Designing a minibinder against a Sphingobacterium cupin

Our target is a cupin from Sphingobacterium, with this sequence: MKTKTKNTPLSLYTALVFDKNKPLVALILETPMTKELRICLFEGVIIKDHKSPFPIVIHVQEGTMELGVEGDSFAMVKGDLICLEGGVMHNLKALENTIVRLSILKEDKLERVEQVINGN

The minibinder we start from is: LTREQWDQLEDLLKIFFFAKEVEVEYTGDNEFYAVVTDQDGKVEEYDVWANFDTITIGVEYRN

Folding the sequences together gives this model.
Amino acid sequence: MKTKTKNTPLSLYTALVFDKNKPLVALILETPMTKELRICLFEGVIIKDHKSPFPIVIHVQEGTMELGVEGDSFAMVKGDLICLEGGVMHNLKALENTIVRLSILKEDKLERVEQVINGN
Amino acid sequence: LTREQWDQLEDLLKIFFFAKEVEVEYTGDNEFYAVVTDQDGKVEEYDVWANFDTITIGVEYRN
Repeated sequence: MKTKTKNTPLSLYTALVFDKNKPLVALILETPMTKELRICLFEGVIIKDHKSPFPIVIHVQEGTMELGVEGDSFAMVKGDLICLEGGVMHNLKALENTIVRLSILKEDKLERVEQVINGN
Repeated sequence: LTREQWDQLEDLLKIFFFAKEVEVEYTGDNEFYAVVTDQDGKVEEYDVWANFDTITIGVEYRN
């Protein structure tokens, strides 16, 4: 995987595929600071409870899903996004065919940013 | 599989599951068996399909 941007646009819709039994996860874009995943969820597909050690952003590009967050439930539709703090348990259930973009900080880059912000 | 393909598969599994550790075994036809340990030490097993041309994985929980 490349560690730098090519200054060329990419599409979340390239080679779009769904599987009715499982999530399909693709690495779409990687920058020096983030990894950008596309997750394709056929209607009814579930990603069960889990957590990230670092903050993540979940964005619904297409469709509708239910996001469970530590016992709370949110309906998320096209255009909705949420930031989850590190350590927050969450799960996803597609209520129709749904395309999710997930933004994850790279561990090394997160540490560097924190050092700059904290006056290193 | 090439070393690059193994690295891509393991990296994507670690990223998607936010895993502390993954162990992956080839089972044939672009399919794999993965043992995933999360940050709390919880271990779960998955059947994994991969497409290395699109850097895509499909993951299915094994009961």

Every structure and binding outcome we will discuss comes from a computer prediction, and none has been measured.

The first trial is Glu60His, in the binder's fourth strand, and it is predicted to impair binding. Glu60 rests against the target's Lys22, whereas the histidine variant cannot be placed with confidence. Losing a negative charge beside that lysine may be part of the cost. The starting design remains the reference, our name for the best design so far.

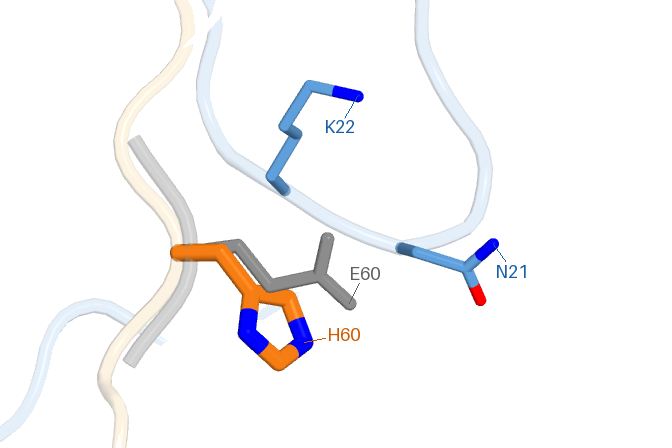
Here is Glu60His near the target's Asn21 and Lys22, with the old side chain in gray, the new one in orange and target residues in blue. These views use one predicted model apiece and draw its polar contacts as dashes; a bond that most other predictions lack is treated as absent in the text.

Next comes Asp40Glu, in a binder loop, which leaves predicted binding about the same. Either acid forms a salt bridge with the target's Lys51, so this pairing seems to tolerate an extra methylene group. We keep the aspartate.

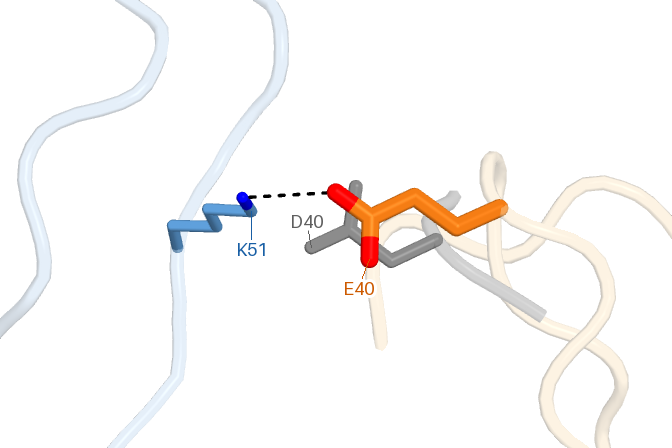
Asp40Glu is shown with the target's Lys51.

One residue earlier, Gln39Phe makes no appreciable difference to predicted binding. Glutamine and phenylalanine both lie against the target's Pro53. Aromatic rings often pair well with proline, but this one apparently adds little, and the reference stands.

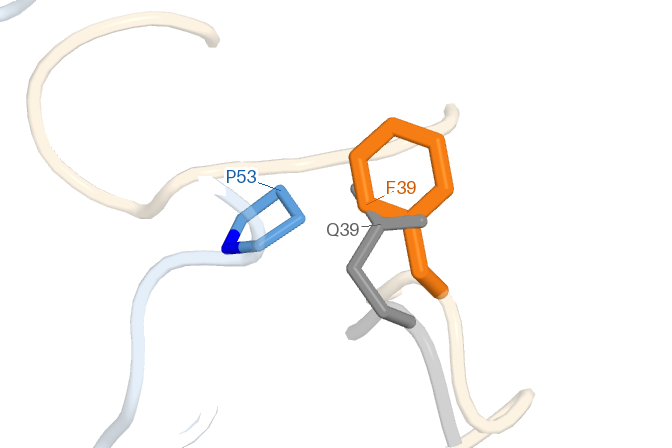
Gln39Phe appears beside the target's Pro53.

Phe18Ile, in the loop after the binder's first helix, is predicted to impair binding. The phenylalanine nestles against the target's stretch from His50 to Pro53, along with Ile56 and Ile104. With isoleucine, no reliable pose emerges. It is hydrophobic too, so we can infer that the reach and flat shape of the ring matter. Phe18 stays.

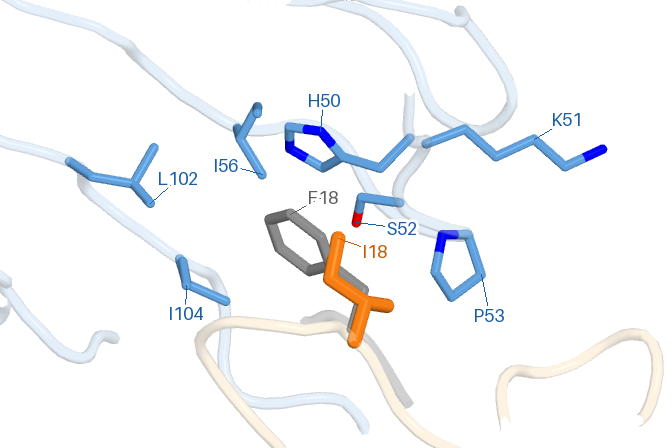
Phe18Ile is drawn among target residues including His50, Pro53, Ile56 and Ile104.

Within that helix, the mutation Phe16Leu impairs predicted binding. Phe16 covers a hydrophobic patch formed by the target's Val25, Ile39 and Ile47. The smaller leucine may fill that space less well, though its placement is too uncertain to tell. We set it aside.

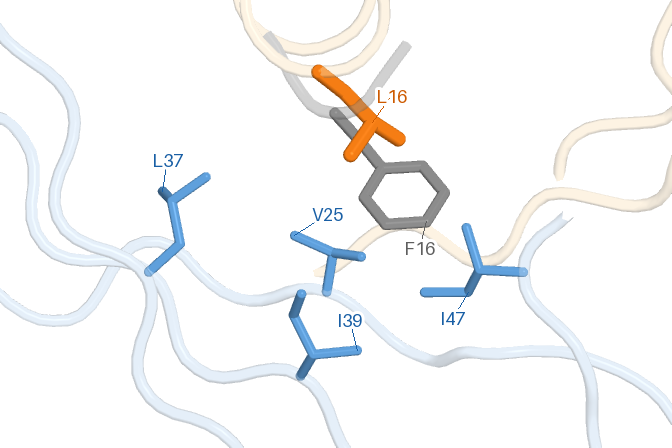
Phe16Leu is shown with the target's Val25, Leu37, Ile39 and Ile47.

In the fourth strand, Ile57Tyr is predicted to impair binding severely. Ile57 makes a backbone hydrogen bond to the backbone of the target's Val25, as neighbouring strands do in a sheet. The variant has no trustworthy pose. Tyrosine offers the same backbone groups, so its bulk is the likelier problem, perhaps keeping the strands apart. We retain isoleucine.

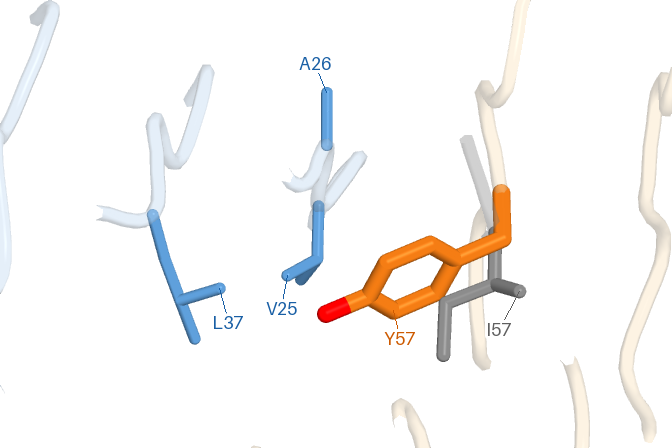
Ile57Tyr is laid onto the reference's pose, near the target's Val25, Ala26 and Leu37.

Back in the loop, Phe18Trp impairs binding in the prediction. Where phenylalanine fits between the target's His50 loop, Ile56 and Ile104, tryptophan gives no dependable arrangement. Being aromatic is apparently not enough, and the double ring may be too large. The reference is unchanged.

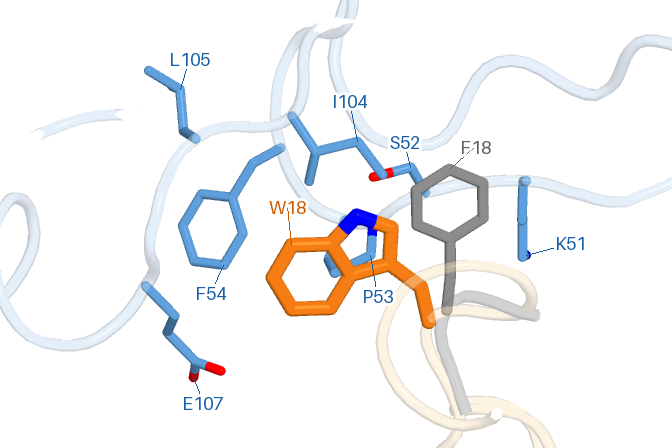
Phe18Trp appears with target residues including Lys51, Pro53, Phe54 and Ile104.

At the same position, Phe18Asn is predicted to impair binding. Its contacts are uncertain, but a small polar amide is plausibly a poor substitute for a ring against the target's Ile56 and Ile104. We keep phenylalanine, which has now outperformed a branched, a larger and a polar replacement.

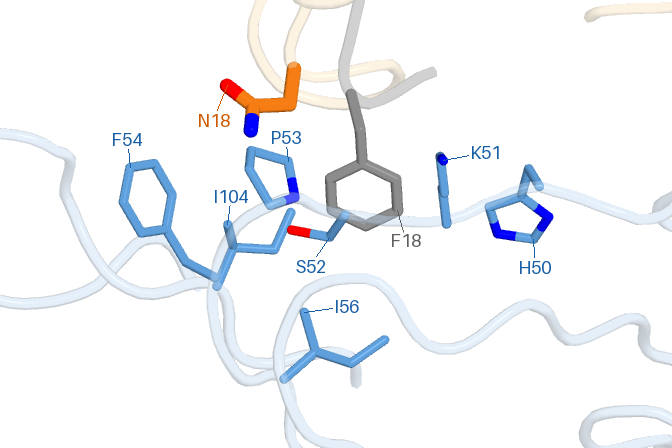
Phe18Asn is drawn with the target's His50 through Phe54, Ile56 and Ile104.

With Phe16Met, in the helix, predicted binding is greatly impaired. The ring's contacts with the target's Val25, Ile39 and Ile47 give way to an uncertain pose. A flexible nonpolar chain may be unable to stand in for a broad, rigid surface, and the mutation is dropped.

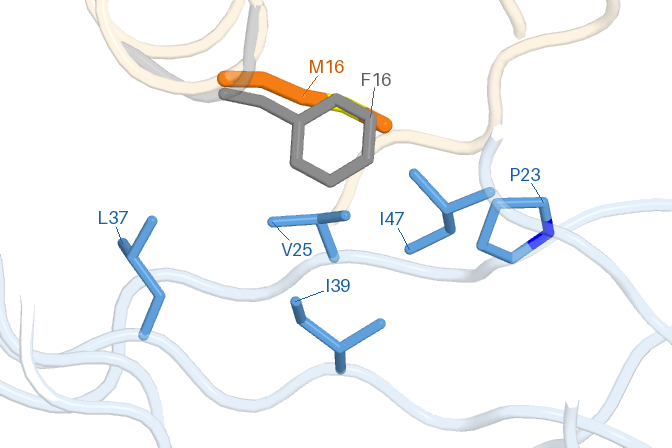
Phe16Met is shown among the target's Pro23, Val25, Leu37, Ile39 and Ile47.

Then we have Phe16Arg, which is predicted to impair binding sharply. There is no convincing pose to inspect, but putting a charge where phenylalanine meets the target's hydrophobic patch would probably be costly. Phe16 remains in the reference.

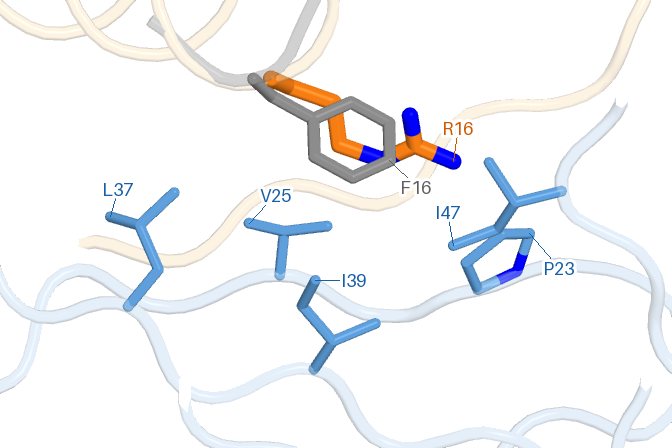
Phe16Arg is overlaid on the reference's pose, with target residues including Val25, Ile39 and Ile47.

Ile55Asn, in the fourth strand, is predicted to improve binding. Both residues make the same backbone hydrogen bond with the target's Leu27, so the contacts do not explain the gain. They do show that the strand pairing survives a polar side chain here. This variant becomes the reference.

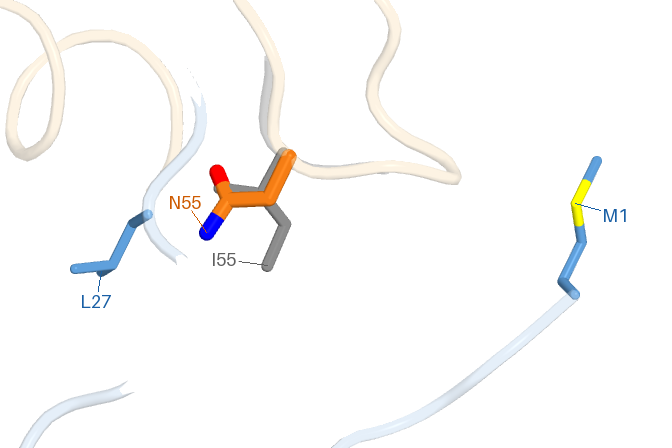
Ile55Asn appears with the target's Met1 and Leu27.

On that background, Glu60Asp impairs predicted binding. Like glutamate, aspartate touches the target's Lys22, and it adds a salt bridge to it. Another bridge appears between the binder's Asp11 and the target's Lys35. These gains leave the loss unexplained, and they remind us that extra salt bridges need not make a better design. We keep Glu60.

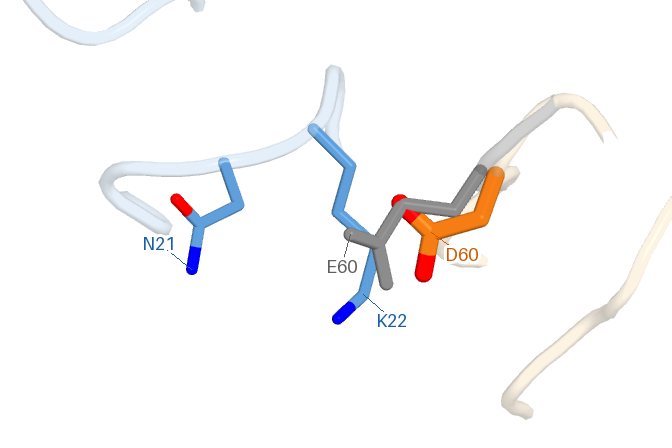
Glu60Asp is drawn beside the target's Asn21 and Lys22.

In the third strand, Glu44Asp is predicted to impair binding. The salt bridge to the target's Lys48 is present before and after, so the contacts give no clear reason. Perhaps the longer glutamate reaches the lysine more comfortably. Glu44 stays.

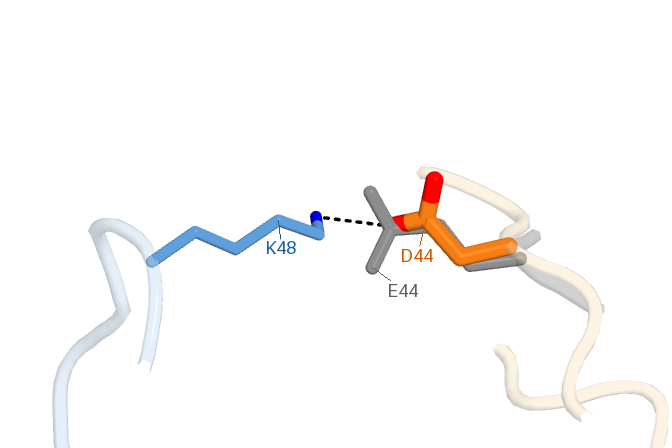
Glu44Asp is shown with the target's Lys48.

Two residues along, Tyr46Asp improves predicted binding. The tyrosine only grazes the target's Lys48, and the aspartate has no consistent partner on the target. The changes come elsewhere. The binder's Tyr61 now leans on the target's Ile47 and hydrogen-bonds to the backbone of Lys48, and the binder's Asn55 gains a hydrogen bond to the target's Leu27 backbone. Meanwhile, the binder's Phe16 loses touch with the target's Ile39. Removing the ring may let the binder settle differently, and a negative charge may suit the lysine nearby. Asp46 joins Asn55 in the reference.

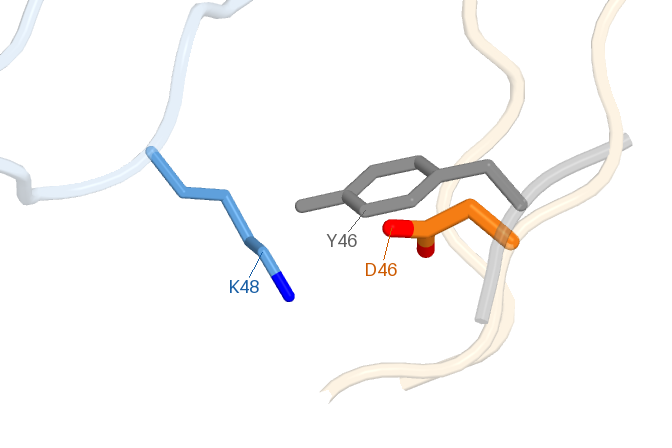
Tyr46Asp appears with the target's Lys48.

Tyr61Arg, in the fourth strand, is predicted to impair binding by a wide margin. Tyrosine's packing against the target's Ile47 and Lys48 goes, along with its hydrogen bond, and arginine brings a positive charge close to that lysine. The binder's Val59 also loses its backbone hydrogen bond to the target's Pro23, suggesting that repulsion loosens this end of the strand. We hold on to Tyr61.

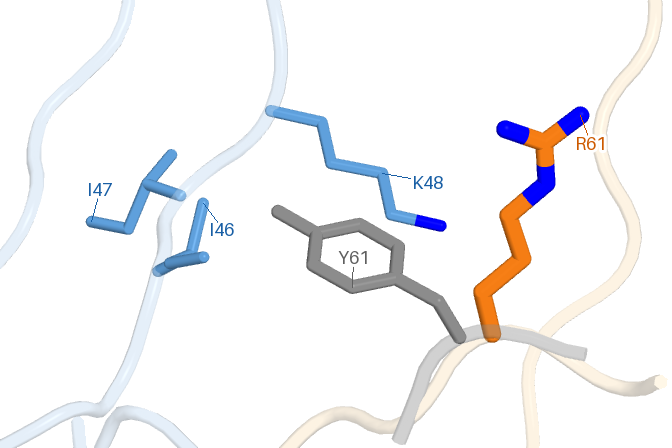
Tyr61Arg is drawn with the target's Ile46, Ile47 and Lys48.

At the end of the helix, Phe17His is predicted to improve binding. The phenylalanine makes no lasting contact with the target, and histidine merely brushes the target's His50 and Lys51. Nearby, the binder's Ile15 trades the target's Lys35 for Ile104, while the binder's Phe18 lets go of the target's Pro53 and Ile104. A smaller, more polar ring may allow a better seating of the helix, though these contacts do not establish the cause. The mutation is carried forward.

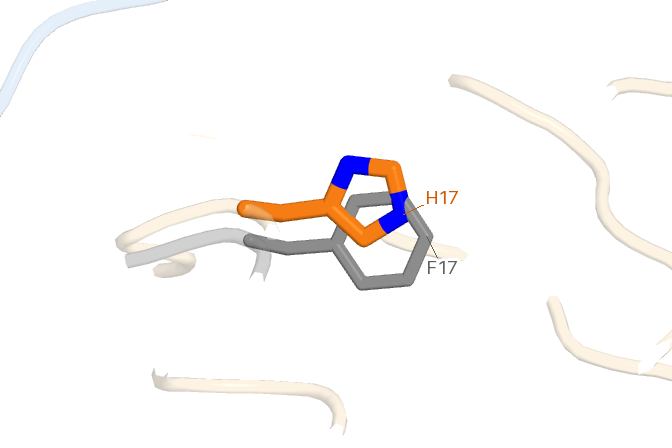
Phe17His is shown alone, with no target residue near enough to draw.

That makes Phe17His/Tyr46Asp/Ile55Asn the best design overall, with a confidently modelled interface and predicted binding far better than at the start. Its sequence is: LTREQWDQLEDLLKIFHFAKEVEVEYTGDNEFYAVVTDQDGKVEEDDVWANFDTNTIGVEYRN

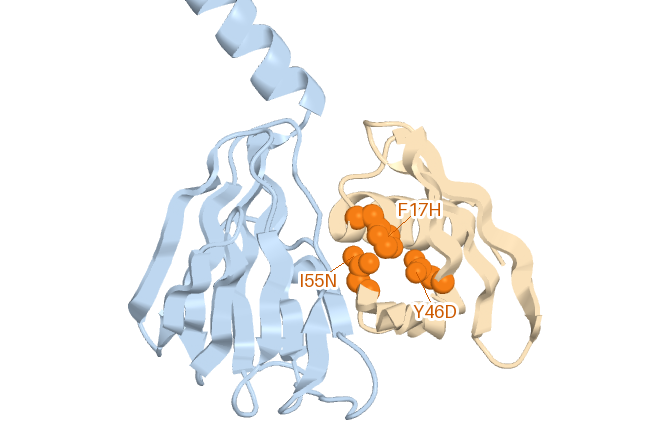
The whole final complex has the target in pale blue, the binder in pale orange, and the side chains changed by Phe17His/Tyr46Asp/Ile55Asn as orange spheres.

So what does this target want from a binder? The predictions favor a strand that pairs with its backbone, with binder positions 55, 57 and 59 bonding to the target's Leu27, Val25 and Pro23. Asparagine is preferred to isoleucine at 55, and isoleucine strongly to tyrosine at 57. They also favor particular aromatic rings on the binder: Phe16 on the target's Pro23, Val25 and Ile47, Phe18 against its His50 loop, Ile56 and Leu102, and Tyr61 on its Ile47 and Lys48. The binder's Leu12, Ile15, Trp49 and Thr56 add packing, although no trial tests them.

Around this core, the predictions favor acids facing the target's lysines: glutamate at binder positions 44 and 60, for Lys48 and Lys22, and either acid at 40, for Lys51. At binder positions 17 and 46, where the original rings hardly reach the target, they prefer histidine and aspartate respectively. What they counsel against is replacing Phe16 or Phe18, even with other hydrophobic residues, shortening those glutamates, crowding the paired strand at 57, and placing a positive charge beside the target's Lys48.